Q: The target is an RWD domain-containing protein from the ananassae subgroup, possibly just one domain of it.

Target sequence: MNHETVQKSDAKMRSSELRTLEILGYPVRIVQSEPRFKVEVIVKSSNFDQVGSPDPRVGCTLLFTCPDQYPQAPPTVRIVKKRNFPDFLDLLMLTEFGRLKGSGRGRQQIVRMVTKARALVEQMARQMKKELRLFQDAEELDVL

Starting nanobody, numbered sequentially along the chain: EVQLVESGGGLVQAGGSLRLSCVASGITVSRSDLAWYRQPPGNERDWVATIARRFILYADSVKGRFTVSRDNAKNTLYLQMNSLEPEDTATYYCWDFNSKIWGQGTLVTVSS

Backbone model:
Amino acid sequence: MNHETVQKSDAKMRSSELRTLEILGYPVRIVQSEPRFKVEVIVKSSNFDQVGSPDPRVGCTLLFTCPDQYPQAPPTVRIVKKRNFPDFLDLLMLTEFGRLKGSGRGRQQIVRMVTKARALVEQMARQMKKELRLFQDAEELDVL
Amino acid sequence: EVQLVESGGGLVQAGGSLRLSCVASGITVSRSDLAWYRQPPGNERDWVATIARRFILYADSVKGRFTVSRDNAKNTLYLQMNSLEPEDTATYYCWDFNSKIWGQGTLVTVSS
Repeated sequence: MNHETVQKSDAKMRSSELRTLEILGYPVRIVQSEPRFKVEVIVKSSNFDQVGSPDPRVGCTLLFTCPDQYPQAPPTVRIVKKRNFPDFLDLLMLTEFGRLKGSGRGRQQIVRMVTKARALVEQMARQMKKELRLFQDAEELDVL
Repeated sequence: EVQLVESGGGLVQAGGSLRLSCVASGITVSRSDLAWYRQPPGNERDWVATIARRFILYADSVKGRFTVSRDNAKNTLYLQMNSLEPEDTATYYCWDFNSKIWGQGTLVTVSS
């Protein structure tokens, strides 16, 4: 098998996956094409674009580094540019990504990881909104 | 030394309910980031639910059926499981994010 033909086929598969992410509404930025393909995907709670909203916004950027054999080999992923993103969420998200790598060989693993991250980010934002309401209802600013 | 001890597992019919307990020592449950995981027979551990201070998150497969809670006086984490399905059959583990300690697990078997 010709190395150039395999690399071009893999690049087309990666570009198709990134277009899927953009159609689903995720901002995507290619950071590096060589020697390893690197892409950032922004994941944010649905309230980020609500002008004037006091609700807490939860977000992060997922930095994927693709091996030459992606999607047959999984990407590495780092969680960066975190907003309202506690350490337990970081560990939880990475554990879930590890599960997806184990079951996702040969498939669009980045799309699956981004989708899982969005679900967790949205849940976190809903929980932080609930906490803010409880704080306001208690009428105390320093309860700890 | 951090210890987590799960209990409350058993055999239950599909559609039934069960409450699991995780008694902690060496940490304070109210100030800890804790989770339930489960390991179905022959499979890897799957995340079930997390409680971190006042934040609560659930896996999609259990949302609406399972509820995590804690009793700070007893230093205990709970998992209330309702509308159980055979796919919920697993050994359930308590996990502390900070110390990275697992409990020894409690087996839940859901029969059809």

A: The structures, and every verdict on whether a mutation strengthens, weakens or maintains binding, come from computation rather than measurement.

Q: The first trial makes three mutations in the binder's CDR2: T to W at position 50, R to L at 53 and F to M at 55. What happens?

A: Together they are predicted to diminish binding. They add a bulky ring, remove a positive charge and swap an aromatic side chain for a flexible one. Neither design is placed reliably on the target, so contacts cannot explain the loss. The starting nanobody remains the template, the best design so far and the base for each new trial.

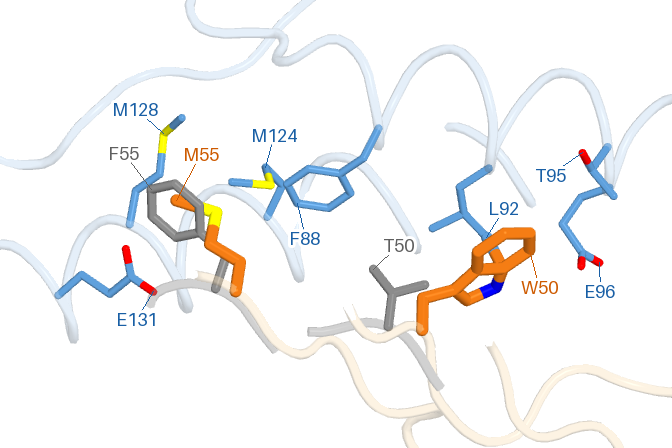
F to M at 55 and T to W at 50 are shown with target residues including F88, L92 and M124, with old side chains gray, new ones orange and the target's blue. Dashes in these pictures mark polar contacts in a single prediction; only those that persist from model to model count as bonds in the text.

Q: What about R to H at position 54, also in CDR2?

A: Predicted binding is about the same. Histidine is shorter and mostly uncharged, but with the binding mode still uncertain, there is no telling what either residue touches. The template keeps arginine.

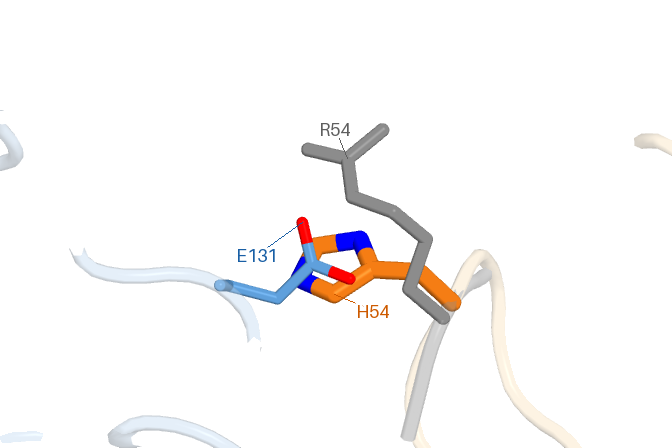
R to H at position 54 is shown with the target's E131.

Q: And L to N at position 57, further along that loop?

A: That ranks worse. A polar amide replaces a hydrophobic side chain of similar size, though neither model is dependable enough to reveal a lost contact.

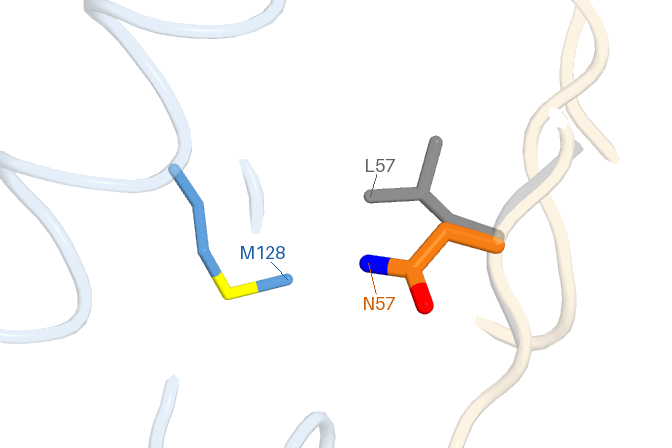
L to N at position 57 is shown with the target's M128, the old binder overlaid on the new pose.

Q: Suppose the mutation is L to E at position 57 instead?

A: It too is expected to hurt, and the placement stays unresolved. Both a neutral and a charged polar residue fall short of leucine, which suggests its nonpolar character matters. Leucine stays.

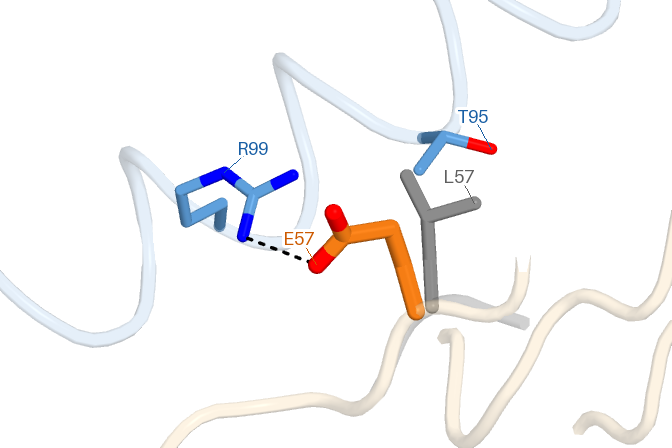
L to E at position 57 is shown with the target's T95 and R99, the old binder overlaid on the new pose.

Q: How does the binder fare with D to E at position 33 in CDR1, plus R to N at 53 and R to W at 54?

A: This variant is expected to be a weaker binder and is set aside. It lengthens an acidic side chain and strips two positive charges from CDR2. No trustworthy interface emerges, and the three effects cannot be separated.

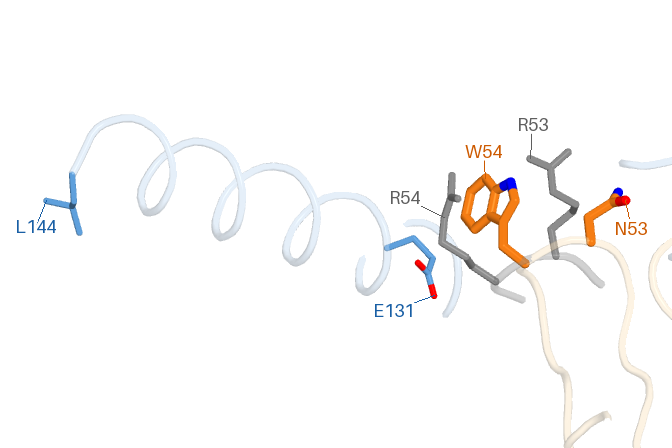
R to W at 54 and R to N at 53 are shown with the target's E131 and L144.

Q: What does D to L at position 33 do by itself?

A: The swap is predicted to be damaging. Leucine branches much as aspartate does but lacks its charge and hydrogen bonding. The models are too uncertain to say which difference counts, and the template keeps aspartate.

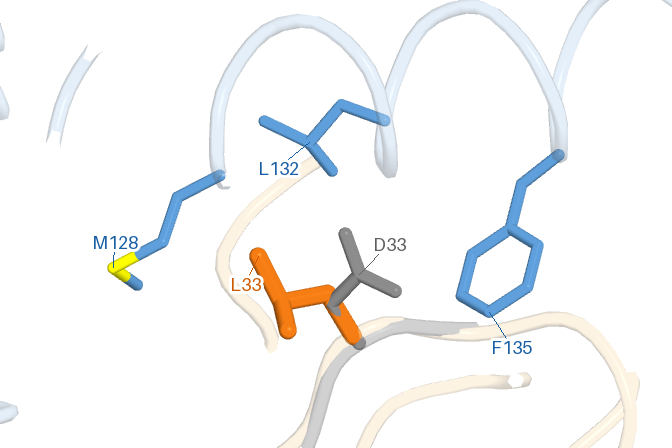
D to L at position 33 is shown with the target's M128, L132 and F135, the old binder overlaid on the new pose.

Q: Back in CDR2, what comes of A to I at position 52?

A: Isoleucine ranks worse, so alanine stays. The position may have little room for a larger, branched side chain, but that is an inference with no firm contacts behind it.

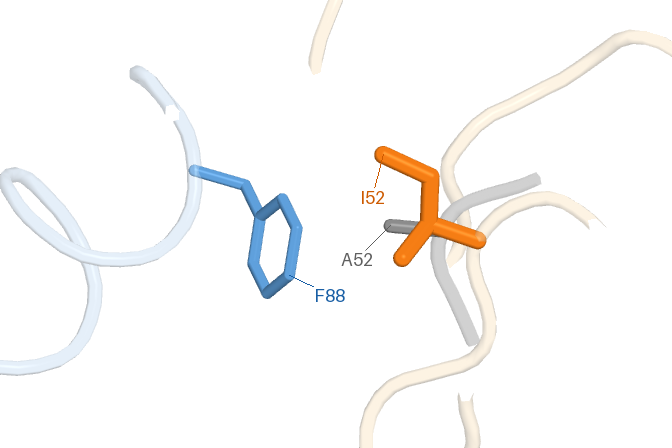
A to I at position 52 is shown with the target's F88.

Q: Take D to Y at position 33, R to T at 54 and L to F at 57 together. What is the result?

A: The combination is predicted to diminish binding and is dropped. It brings in two aromatic rings and removes two charges, with the binder's position on the target as unclear as before. No single mutation can be blamed.

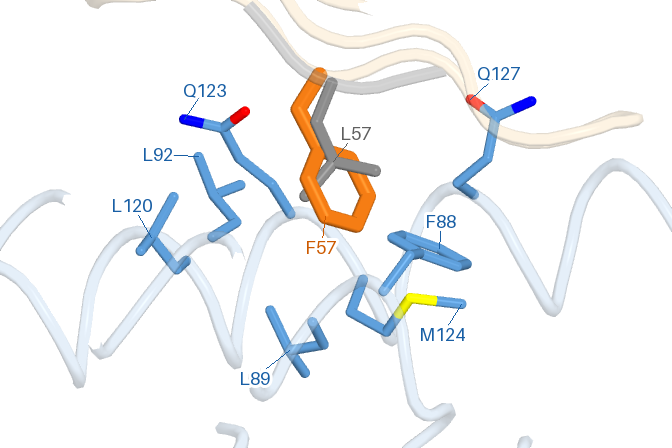
L to F at position 57 is shown with target residues including L120, Q123 and M124.

Q: And F to H at position 55 alone?

A: A weaker binder is expected. Histidine keeps a flat ring but is smaller and more polar, so this position may prefer a hydrophobic residue. The structures are too doubtful to confirm that.

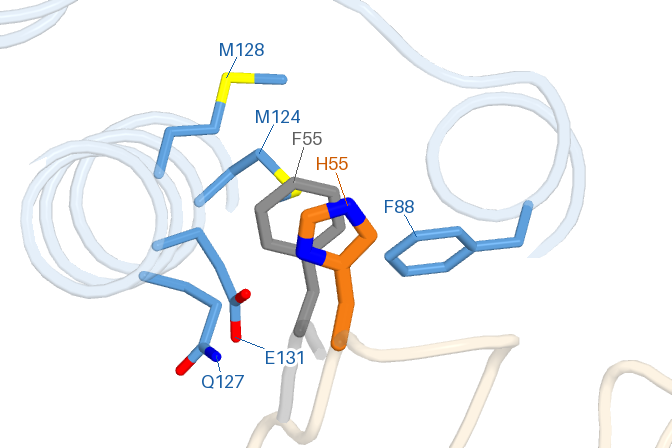
F to H at position 55 is shown with the target's F88, M124, Q127, M128 and E131.

Q: What about T to Q at position 50, R to M at 53 and L to H at 57?

A: This set ranks worse, leaving the starting nanobody as the template. Position 57 again becomes more polar, but the other two CDR2 mutations could matter as much, and there are no reliable contacts to compare.

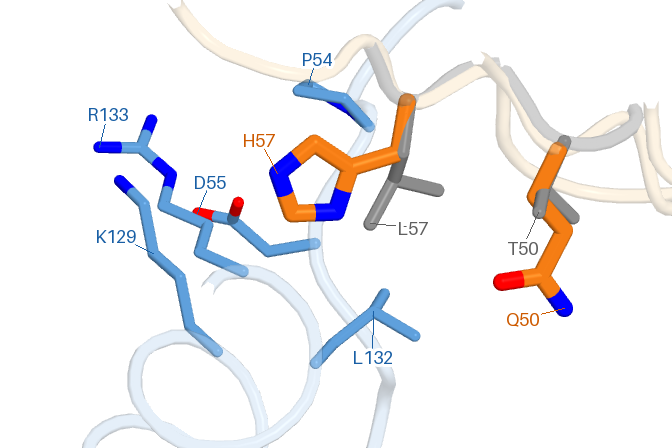
L to H at 57 and T to Q at 50 are shown with target residues including K129, L132 and R133, the old binder overlaid on the new pose.

Q: How does I to Q at position 56 in CDR2 turn out?

A: It is predicted to boost binding, and this variant becomes the template. The binder now settles into a credible pose, with Q56 making a backbone hydrogen bond to Q127 on a target helix. Because the bond involves backbone, the new amide need not be the direct cause. Replacing a branched, hydrophobic residue with a flexible, polar one may let the loop lie better against the helix.

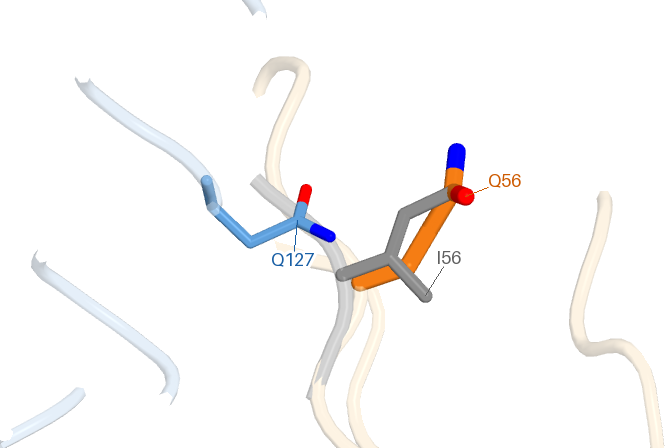
I to Q at position 56 is shown with the target's Q127.

Q: With Q56 in place, what does N to Q at position 98 in CDR3 do?

A: It is predicted to be tolerated, with essentially no change. Neither amide makes a consistent contact with the target, which may be why the extra length matters so little. The template keeps asparagine.

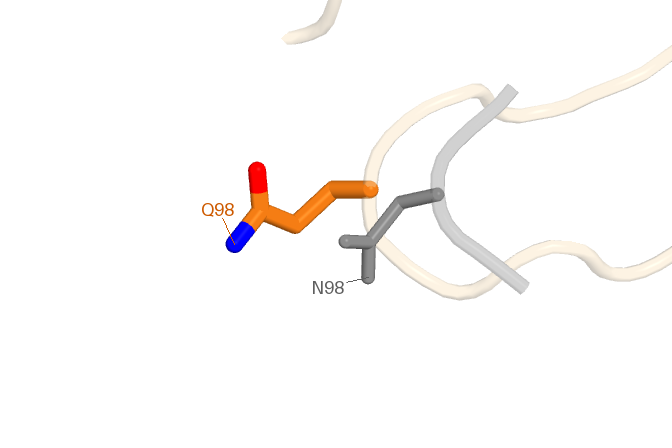
N to Q at position 98 is shown, with no target residue near enough to draw.

Q: What follows from F to I at position 55 and Y to D at 58 in CDR2, with F to Y at 97 in CDR3?

A: The trio is predicted to boost binding greatly, and all three enter the template. The binder's F55 lay against the target's F88, M124, Q127, M128 and E131, while the smaller I55 concentrates on M124, Q127 and M128. The binder's Y97 keeps phenylalanine's contacts with the target's L91 and L92 and also reaches F88. At position 58, aspartate retains tyrosine's backbone hydrogen bond to the target's Q123.

Meanwhile the binder's R54 loses its salt bridge to the target's E131, yet the design ranks far better. A closer fit around the target's hydrophobic residues is a plausible reason, but no one mutation can take the credit.

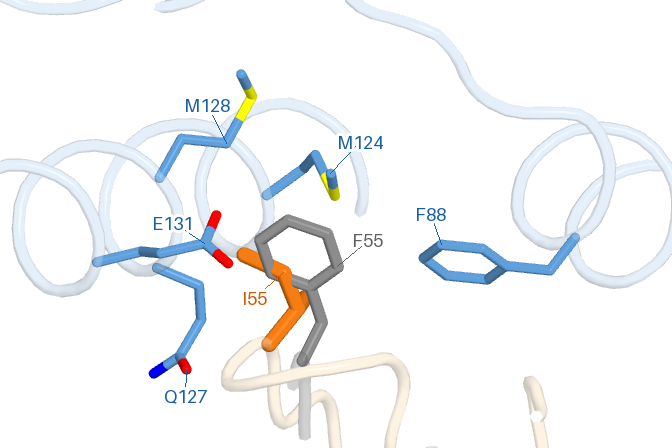
F to I at position 55 is shown with the target's F88, M124, Q127, M128 and E131.

Q: On this template, what does L to F at position 57 do alone?

A: It ranks far worse and is not kept. The binder's L57 rests against the target's Q123, and with phenylalanine the whole pose becomes uncertain. The rigid ring may be too bulky between the binder's Q56 and D58, which both hydrogen bond to that helix.

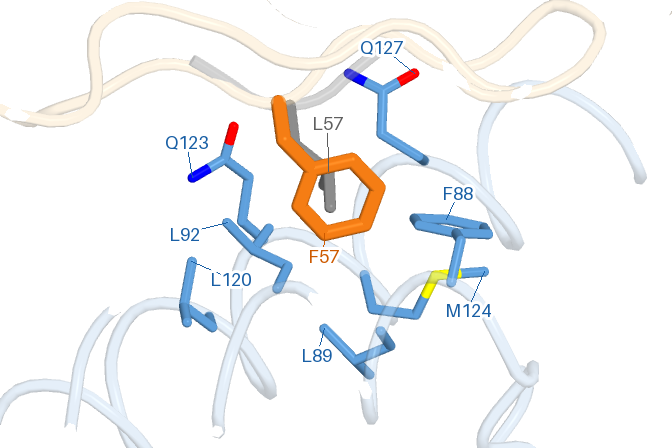
L to F at position 57 is shown with target residues including L120, Q123, M124 and Q127.

Q: And D to M at position 33, Q to H at 56 and K to M at 100 in CDR3?

A: These are expected to hurt badly, so the template stands. In it, the binder's D33 lies against the target's F88, its Q56 has the backbone hydrogen bond to Q127, and its K100 only grazes L91. The variant has no convincing placement. Positions 33 and 56 are the likelier suspects, given their firmer contacts, but the trial does not separate them from position 100.

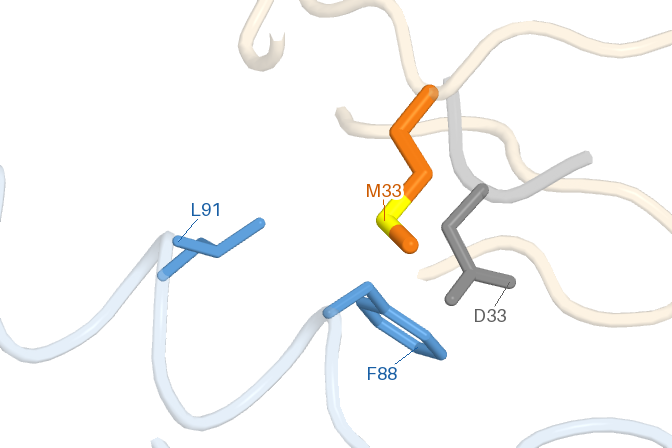
D to M at position 33 is shown with the target's F88 and L91.

Q: What is the effect of Y to R at position 97?

A: Arginine is predicted to be severely damaging. The binder's tyrosine covers the target's F88, L91 and L92, and without it the model no longer finds a clear binding mode. That hydrophobic patch probably suits a broad ring much better than a flexible, charged side chain. Tyrosine stays.

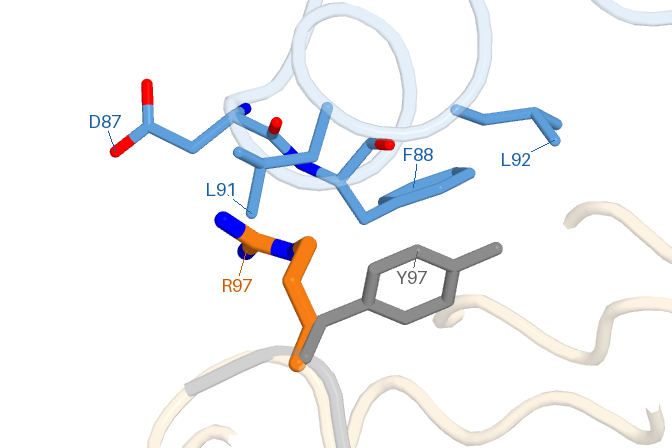
Y to R at position 97 is shown with the target's D87, F88, L91 and L92, the variant overlaid on the earlier pose.

Q: How about L to I at position 57?

A: A much weaker binder is expected, and leucine is retained. Its contact with the target's Q123 gives way to an undefined interface. Isoleucine is the same size and just as nonpolar, but branches nearer the backbone. With asparagine, glutamate and phenylalanine also falling short, the position seems to need both leucine's shape and its hydrophobicity.

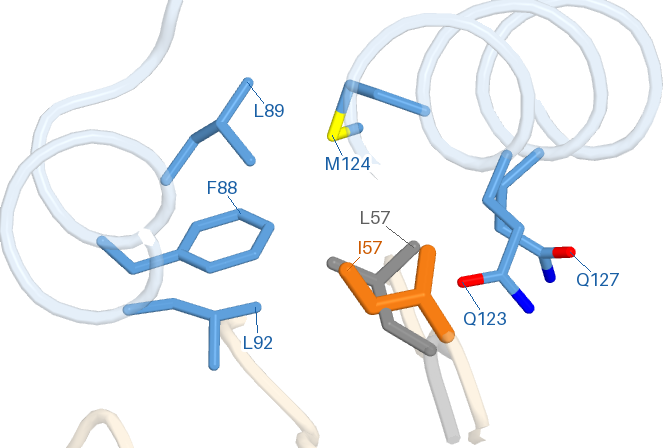
L to I at position 57 is shown with target residues including Q123, M124 and Q127.

Q: What does R to L at position 54 bring?

A: It is predicted to be advantageous and joins the template. The binder's R54, already without its salt bridge, lay against the target's E131 and L134. Leucine keeps those contacts and adds a backbone hydrogen bond to E131. A compact nonpolar side chain may suit L134 and let the loop approach more closely. The earlier neutral result with histidine also suggests the charge is dispensable, though it came from a different template.

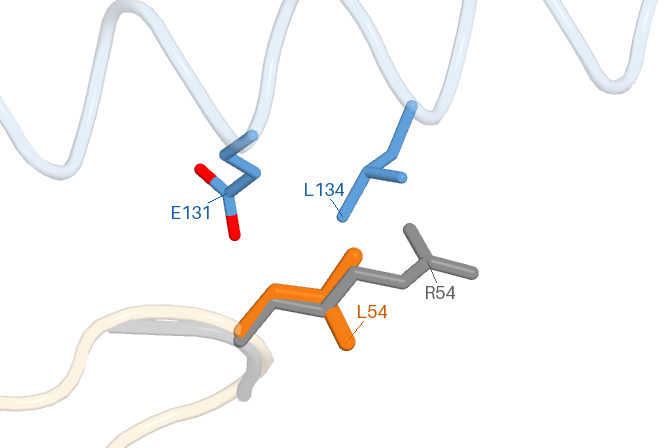
R to L at position 54 is shown with the target's E131 and L134.

Q: Which design is best overall?

A: The one carrying R to L at 54, F to I at 55, I to Q at 56, Y to D at 58 and F to Y at 97. It ranks far better than the start, and its interface is modelled with confidence.

Final sequence: EVQLVESGGGLVQAGGSLRLSCVASGITVSRSDLAWYRQPPGNERDWVATIARLIQLDADSVKGRFTVSRDNAKNTLYLQMNSLEPEDTATYYCWDYNSKIWGQGTLVTVSS

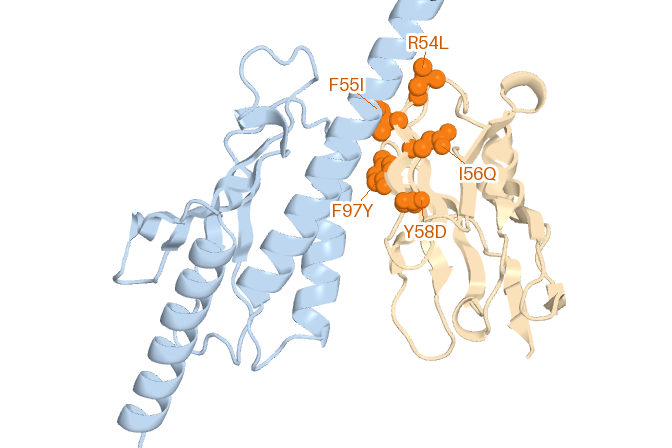
The whole final complex is shown with the target pale blue, the binder pale orange and the side chains that differ from the start as orange spheres.

Q: What does this target want from a binder?

A: The predictions favor covering two helical stretches. On the one from F88 to R99, they favor an aromatic residue at binder position 97, here tyrosine, over the target's F88, L91 and L92. The binder's small D33, T50 and A52 gather around F88. Its framework contributes too: W47 meets the target's L92 and E96, along with L120 on the other stretch, Y37 meets T95, and D46 forms a salt bridge with R99.

On the stretch from L120 to L134, they favor aliphatic side chains and backbone hydrogen bonds from CDR2. The binder's L54 sits against the target's E131 and L134, its I55 against M124, Q127, M128 and E131, and its L57 against Q123 and M124. Binder residues L54, Q56 and D58 make backbone hydrogen bonds to E131, Q127 and Q123 respectively, and the binder's R53 forms a salt bridge with E131. The binder's K63 lies near the target's like-charged R126, a possible repulsion that no trial tests.

The predictions argue against arginine at binder position 97 and against replacing leucine at 57, even with isoleucine. Less firmly, since those trials lack a reliable pose, they also disfavor leucine at 33, isoleucine at 52 and histidine at 55.